# Reading a minibinder's interface with a D-alanyl-D-alanine peptidase

The starting design is an 86-residue minibinder that lays a strand along a strand of its target and rests a helix against a neighbouring target helix. The target sequence comes from the D-alanyl-D-alanine carboxypeptidase/D-alanyl-D-alanine-endopeptidase of an unclassified Hyphomonas. All structures here are modelled, so every effect on binding is a prediction, not a measurement.

Target: MTPGSIVRFLTWTASQPWGEAFRATLPVGGRTGSLARRFRGTPLEGRLFAKTGTVQGVNALSGFMLAASGETLVFSVIANDRPSEAASVVPVMDKLLLDIAAAN

Starting design: PLDEEERAIRAVIERYAAARRRGEPFPPTRLTDDGPTRFIPIDGNGLQLRYGEGRVPVVIRRPTPMTPEELFEDARLALRFARAVA

Structure prediction before any mutation:
């Protein structure tokens, strides 16, 4: 699935009467699941609801987050692993989302 | 400090804002003539950036329209991310 098609899907779920229940099943930044240790102590702690992508060599995060304005953003972010680099791309992805939420 | 593509973002977004005011379509648009990055608006409610030929590393959408300044800020952040992970 492409990031654009994921965002279309997530937007569609949000328009459904069961949309809040669906969002509630997602890992929560700084709180649960695969995101329990990410976003902790940041403005997105408890305010980002997203699923990690699990294709080999690709880091992805897609879901919902509450912006500084209080609006709910739908997002999908993807980055390839860089085998020659010691550092993970995950902190770079997380910083992008924090900056986007702050700018909106 | 802005580089060539960063400087081009504002111009592309101003063109998009003008097209939207006229009800005209705005196709995926390169930030620079020979650059790797295309701006792809989502009906005033968000944006996609396409880096290179196949991957759209960042897609953001919200329920209310984004002003040109909001689009600019998000596009600038998305461009910096796309470069950092390319």
């Amino acid at each position: 699935m492409t990031p654009g098609s994921i965002v279309r899907f997530l937007t569609w779920t949000a328009s459904q009467p069961w949309g809040e229940a669906f969002r509630a099943t997602l890992p929560v930044g700084g709180r649960t699941g695969s995101l329990a240790r990410r976003f902790r102590g940041t403005p997105l702690e408890g305010r980002l609801f997203a699923k990690t992508g699990t294709v080999q060599g690709v880091n992805a995060l897609s879901g919902f987050m509450l912006a500084a304005s209080g609006e709910t953003l739908v997002f999908s972010v993807i980055a390839n692993d860089r085998p020659s680099e010691a550092a993970s791309v995950v902190p770079v992805m997380d910083k992008l989302l924090l900056d986007i939420a702050a700018a909106n | 400090p802005l580089d060539e593509e960063e400087r081009a973002i504002r111009a592309v977004i101003e063109r998009y804002a003008a097209a939207r005011r006229r009800g005209e379509p705005f196709p995926p648009t390169r930030l620079t003539d020979d650059g790797p990055t295309r701006f792809i608006p989502i009906d005033g409610n968000g944006l996609q950036l396409r880096y290179g030929e196949g991957r759209v590393p960042v897609v953001i959408r919200r329920p209310t329209p984004m002003t040109p300044e909001e689009l600019f800020e998000d596009a600038r952040l998305a461009l910096r991310f796309a470069r950092a992970v390319a």

Binder Pro57, Val59 and Arg61 form backbone hydrogen bonds with target Ile78, Ser76 and Val74, respectively. In the following loop, binder Arg62 and Thr64 hold target Glu71. The binder's helix sets Leu77, Phe81 and Val85 against a largely hydrophobic surface. Below, residues belong to the binder unless marked as the target's.

## Round 1: P1S/I42L/R61E/P63L

Q: What does P1S/I42L/R61E/P63L do to the starting design?

A: The variant is predicted to bind far worse and cannot be placed reliably. Arg61 originally lies against target Val7 and Thr11, while the other three positions make little or no contact. That makes the charge reversal the likeliest cause, though it is not tested alone.

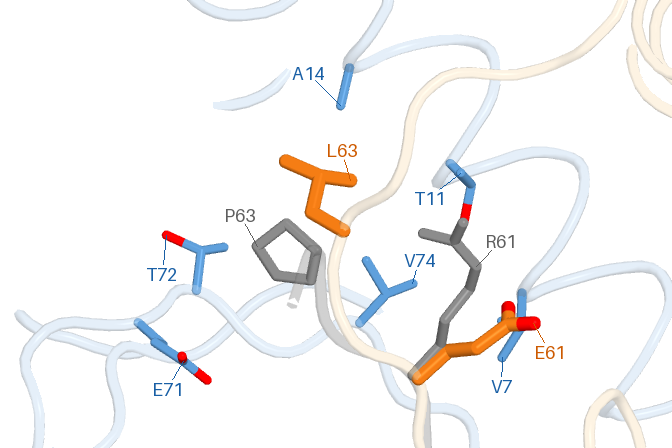
R61E and P63L near target Val7, Thr11 and Glu71, with old side chains gray, new ones orange and target residues blue. Here and below, any dashes link polar atoms that lie close in one sampled model; a bond that most other predictions lack is treated as absent in the text.

## Round 2: R55S/V59W/F81Y/V85L

Q: How does R55S/V59W/F81Y/V85L fare?

A: It underperforms badly in silico. Position 59 trades target Pro3, Val7 and Ser76 for target Ile100. Tyr81 hydrogen-bonds to target Asp99 but loses Phe81's contacts with target Val77, Val92 and Met93, and Pro57 loses its backbone bond. The added bulk may disrupt the strand pairing.

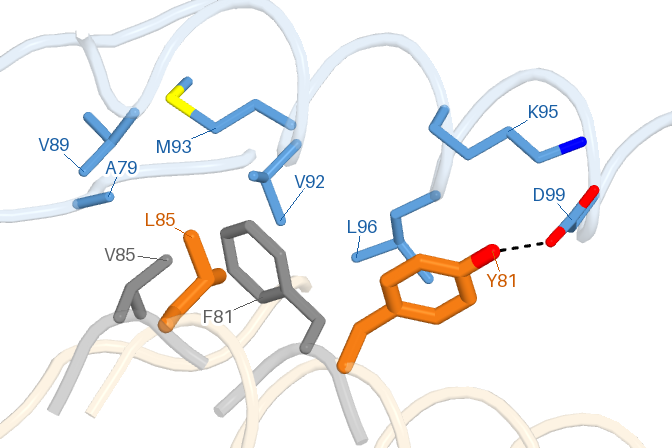
F81Y and V85L with target Val89, Val92, Leu96 and Asp99.

## Round 3: E73Q

Q: What happens when E73Q turns an acid in the helix into an amide?

A: The design is predicted to bind better and becomes the current lead. Glu73 has no lasting contact, whereas Gln73 grazes target Ala103. So light a touch explains little, and removing the negative charge may matter more.

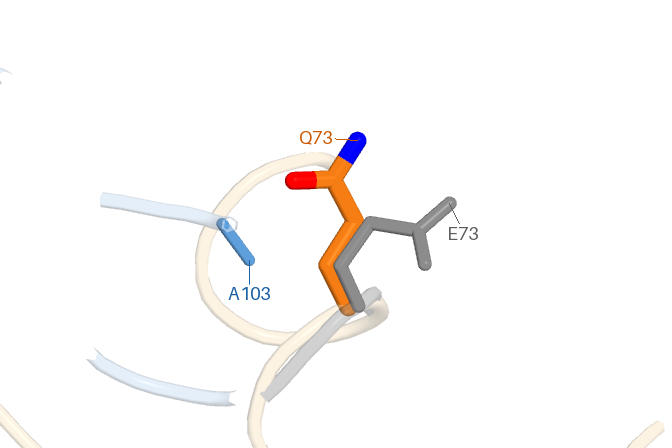
E73Q beside target Ala103.

## Round 4: V58H

Q: With Gln73 carried forward, how does the strand respond to V58H?

A: Predicted binding is much weaker, and no dependable pose emerges. Val58 nestles against target Val77 and Leu96. A larger, more polar ring probably suits these hydrophobic neighbours less well than compact, strand-favoring valine.

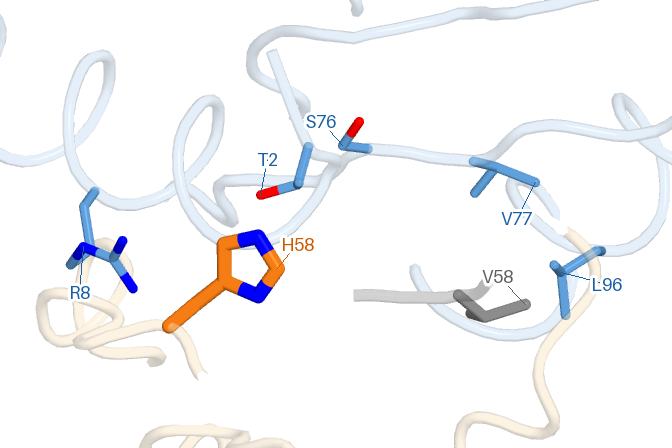
V58H laid onto the earlier pose, with target Ser76, Val77 and Leu96.

## Round 5: P63E/D74R/A78L/F81M

Q: What follows from P63E/D74R/A78L/F81M?

A: A far weaker binder is expected, with no settled position on the target. In the current lead, Asp74 hydrogen-bonds to target Asn104, Ala78 skims target Leu96, and Phe81 covers a hydrophobic patch. Charge reversal, crowding or loss of the ring could each contribute.

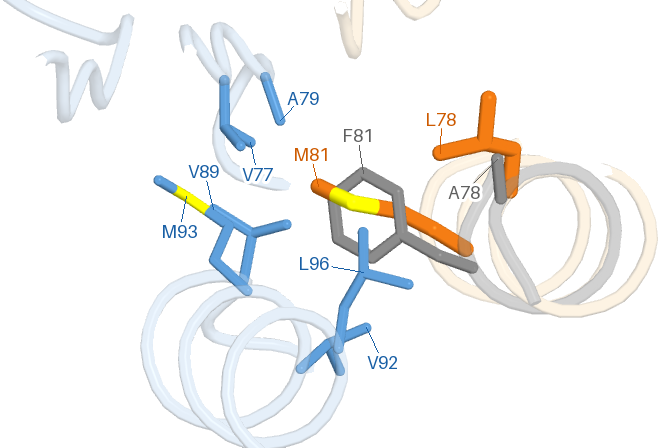
F81M and A78L with target Val77, Val92, Met93 and Leu96.

## Round 6: V58A/R61H/R62V/T64R

Q: Where does V58A/R61H/R62V/T64R leave the design?

A: It underperforms the current lead in silico by a wide margin. Arg64 takes over from Arg62 in forming a salt bridge with target Glu71, but Ala58, His61 and Val62 make only glancing contacts, and the backbone bond to target Val74 disappears. The relocated bridge apparently cannot make up for a loosened strand.

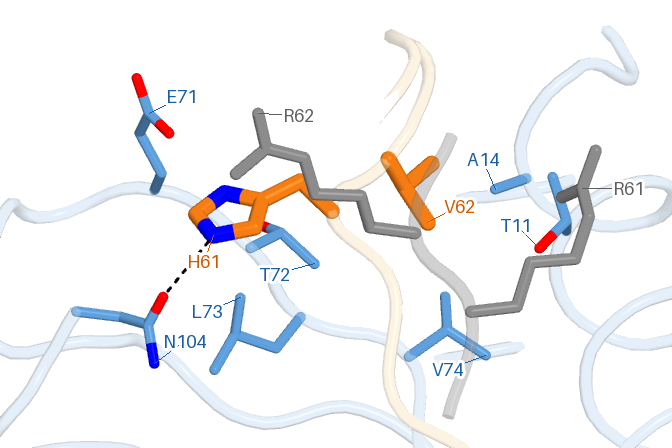
R61H and R62V, with the old binder laid onto the new pose, near target Glu71, Leu73 and Val74.

## Round 7: T64V

Q: T64V swaps a hydroxyl for a methyl group. What is the effect?

A: The variant is predicted to bind much more weakly. Valine matches threonine's shape but cannot hydrogen-bond to target Glu71 through its side chain, and Arg62's salt bridge to that residue also goes. The hydroxyl seems to organize this polar cluster.

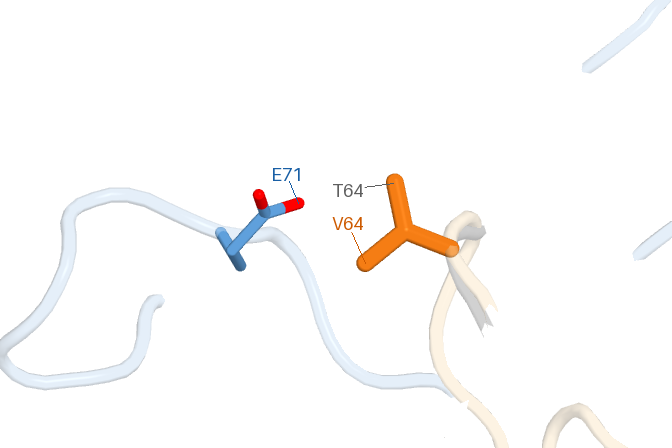
T64V beside target Glu71.

## Round 8: R61K/Q73E/F81M/A86G

Q: How does R61K/Q73E/F81M/A86G compare with the current lead?

A: It is expected to be a much weaker binder, and its placement is uncertain. The set undoes round 3, removes the Phe81 ring, and alters both Arg61 and Ala86, whose backbone bonds to target Arg82 in the lead. The loss cannot be assigned to one substitution.

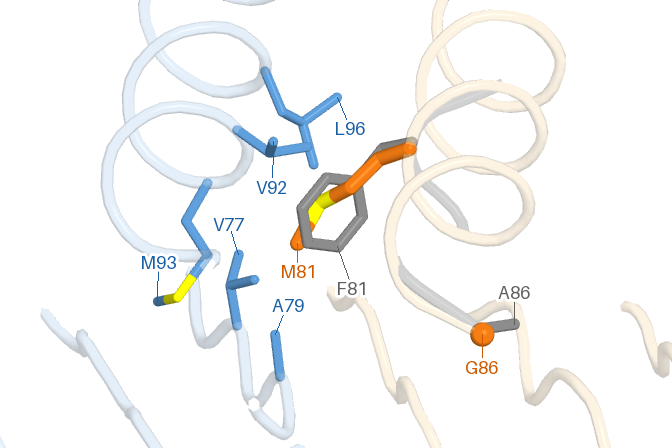
F81M and A86G with target Val77, Ala79, Val92 and Met93.

## Round 9: V85F

Q: What does V85F do at the end of the helix?

A: Predicted binding becomes far worse. Val85 fits among target Ala79, Val89 and Val92, and of these Phe85 keeps only target Val89. The ring appears too large for that niche.

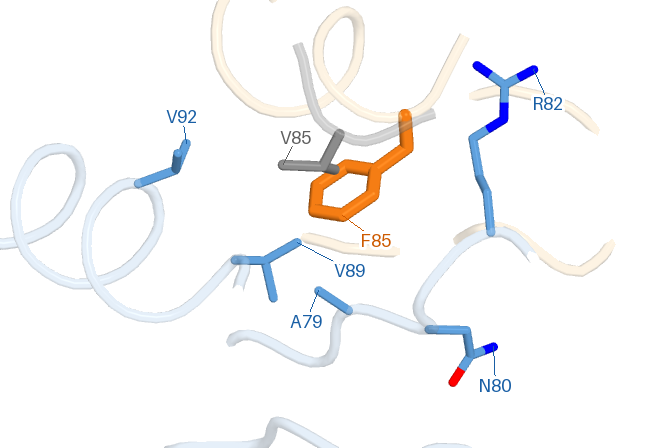
V85F with target Ala79, Val89 and Val92.

## Round 10: R62K/A78P/F81H/V85Y

Q: And what of R62K/A78P/F81H/V85Y?

A: This set underperforms heavily in silico and yields no trustworthy pose. It alters the salt-bridging Arg62 along with Phe81 and Val85, which both meet target Val92 in the lead. Proline at 78 may also distort the helix, since it lacks a backbone amide hydrogen.

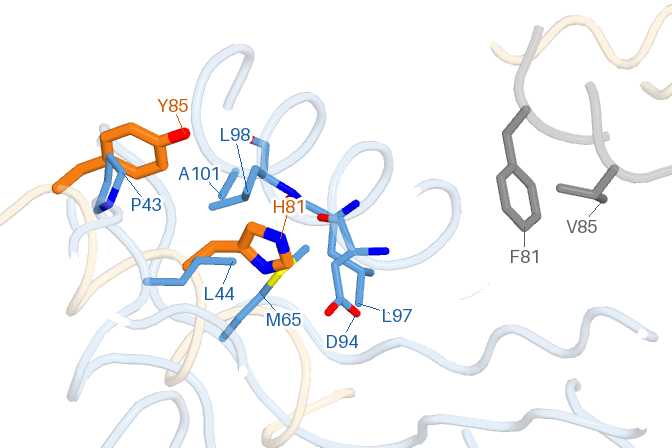
V85Y and F81H laid onto the earlier pose, with target Pro43, Leu44, Met65 and Leu97.

## Round 11: V59K/R61A/R62E/P63Y

Q: What comes of V59K/R61A/R62E/P63Y?

A: The design is predicted to bind far more weakly, with no clear docking arrangement. Glu62 might repel target Glu71, which Arg62 attracts. Lys59 and Ala61 might also forfeit the packing around target Val7.

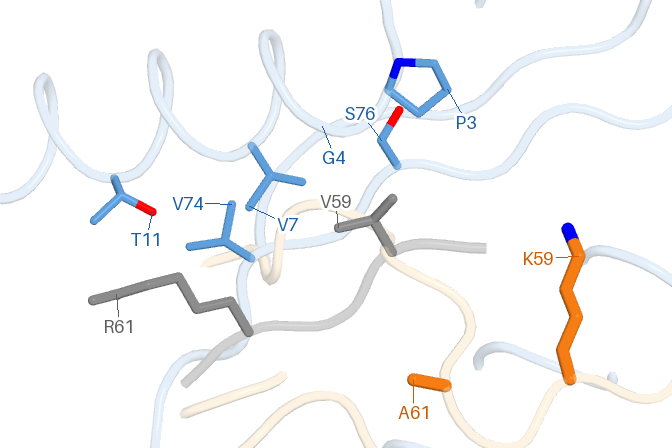
V59K and R61A laid onto the earlier pose, with target Pro3, Val7 and Thr11.

## Round 12: F81H

Q: F81H exchanges one ring for another. Does it matter?

A: Yes, a much weaker binder is expected. His81 meets the same target residues as Phe81 (Val77, Val92, Met93 and Leu96), so the contacts alone do not explain the drop. Burying polar nitrogens among hydrophobic side chains is a plausible cost.

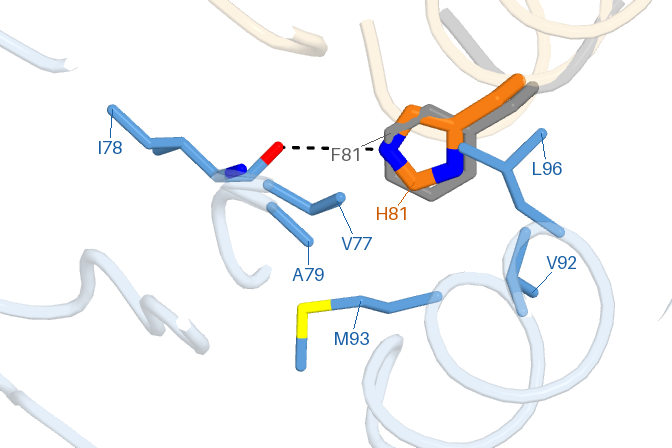
F81H with target Val77, Val92, Met93 and Leu96.

## Round 13: D74E

Q: What if D74E lengthens an acid by one carbon?

A: The variant is predicted to bind far worse. Glu74 keeps the hydrogen bond to target Asn104, and Ile60 even gains contact with target Phe75. Nothing in these contacts accounts for the loss.

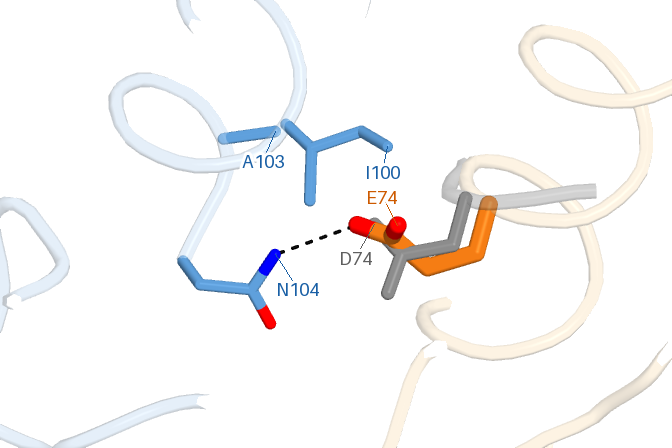
D74E with target Ile100, Ala103 and Asn104.

## Round 14: I60L/R61H/A84I/V85A

Q: Which way does I60L/R61H/A84I/V85A move the prediction?

A: Toward weaker binding. Leu60 adds target Leu73, His61 preserves Arg61's contacts, and Ile84 engages target Arg82 and Val92. Ala85 gains a backbone bond to target Asn80 but gives up target Val89 and Val92, a loss that may outweigh the additions.

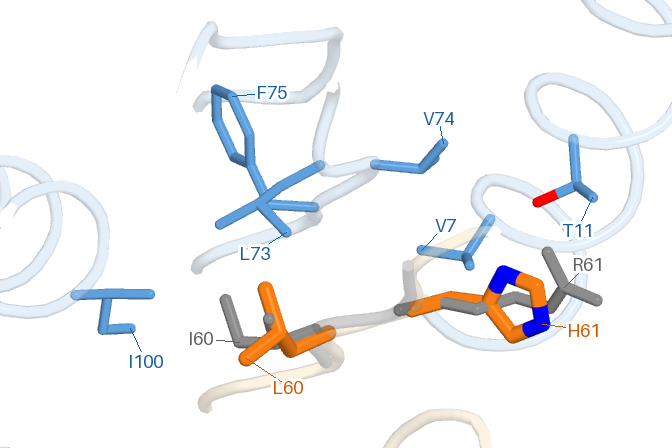
R61H and I60L with target Val7, Thr11, Leu73 and Ile100.

## Round 15: V56I/D74V/L77F/A78G

Q: How does V56I/D74V/L77F/A78G perform?

A: It underperforms the current lead in silico. Val74 exchanges the hydrogen bond to target Asn104 for contact with target Ile100, while the other substituted positions keep their partners. The missing bond or a helix loosened by glycine could be responsible.

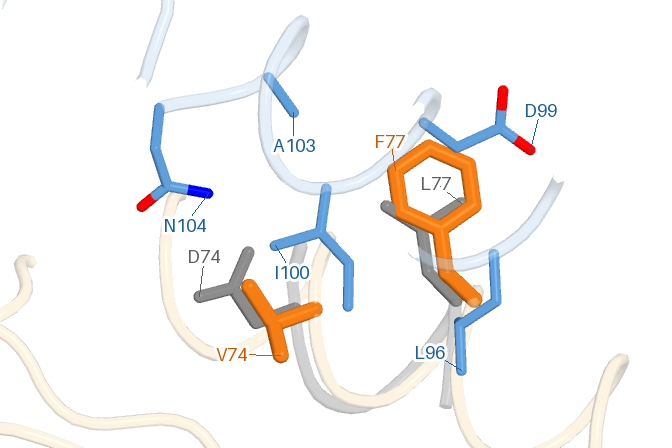
L77F and D74V with target Asp99, Ile100 and Asn104.

## Round 16: L77N

Q: What results when L77N puts an amide on the helix face?

A: Binding is predicted to be far weaker. Leu77 rests against target Asp99 and Ile100, whereas Asn77 only brushes them and their neighbours, and the binder shifts. A hydrophobic side chain here probably helps seat the helix.

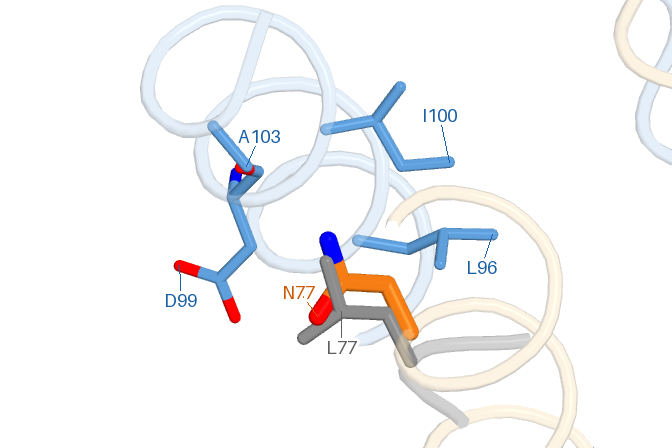
L77N with target Leu96, Asp99, Ile100 and Ala103.

## Round 17: P57V/Q73N/L77I/A84S

Q: What does P57V/Q73N/L77I/A84S do to the design?

A: The variant is predicted to bind much more tightly and becomes the current lead. Val57 retains the backbone bond to target Ile78, Ile77 keeps leucine's partners, and Asn73 and Ser84 make little or no contact. New backbone bonds join Arg55 to target Asn80 and Thr64 to target Glu71, although Val85 loses target Ala79. Replacing proline with valine may let the strands pair further, but no substitution is isolated.

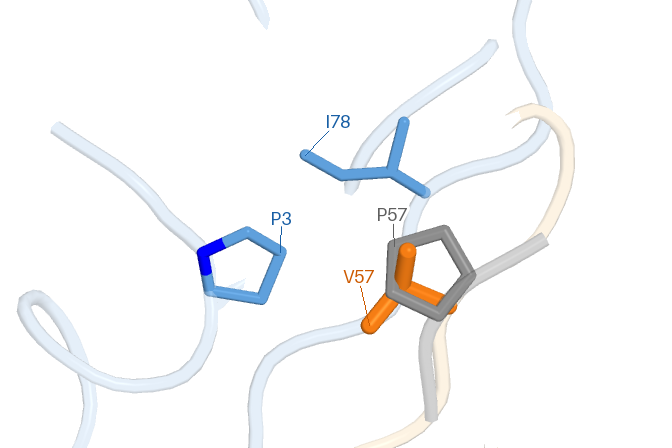
P57V with target Pro3 and Ile78.

## Round 18: R55Q

Q: On this new background, what does R55Q change?

A: Predicted binding is about the same, so the current lead keeps Arg55. Gln55 preserves the backbone bond to target Asn80 and leans on that residue instead of target Asp81, while Arg61 loses target Thr11. The backbone seems to matter more than the charge at position 55.

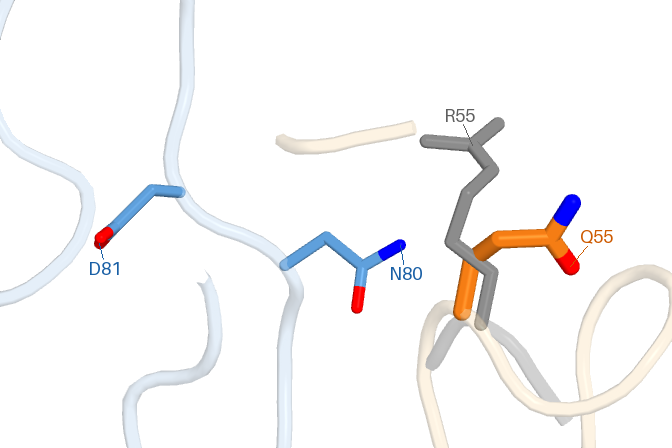
R55Q with target Asn80 and Asp81.

## What this target wants

The best design overall comes from round 17. It carries P57V/E73N/L77I/A84S relative to the start and is predicted to bind far better, with a confidently modelled interface.

Final design: PLDEEERAIRAVIERYAAARRRGEPFPPTRLTDDGPTRFIPIDGNGLQLRYGEGRVVVVIRRPTPMTPEELFNDARIALRFARSVA

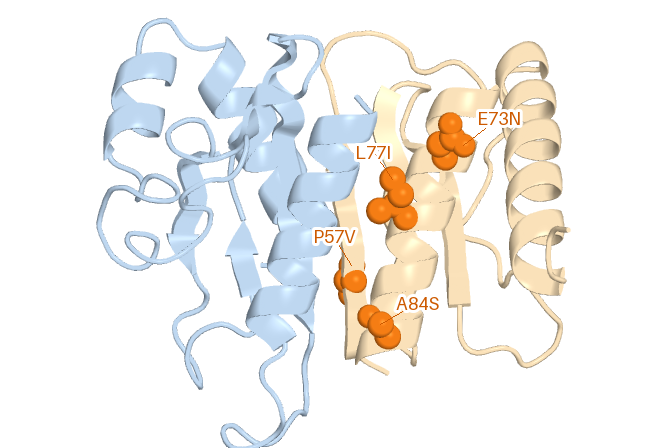
The final complex, with the target pale blue, the binder pale orange and side chains that differ from the start as orange spheres.

The predictions favor a binder strand whose backbone at positions 55, 57, 59 and 61 pairs with target Asn80, Ile78, Ser76 and Val74. The best design has valines from 57 to 59, followed by Ile60 and Arg61, while position 55 accepts arginine or glutamine. In the loop, the favored arrangement has Arg62 and the Thr64 hydroxyl holding target Glu71 together.

On the helix, the predictions favor Phe81 against the target's hydrophobic patch, leucine or isoleucine at 77, compact valine at 85, aspartate at 74 and a neutral amide at 73. They argue against histidine at 58 or 81, asparagine at 77, valine at 64 and a bulky ring at 85. Even glutamate at 74 is disfavored, which shows that keeping the same contacts does not guarantee the same predicted binding.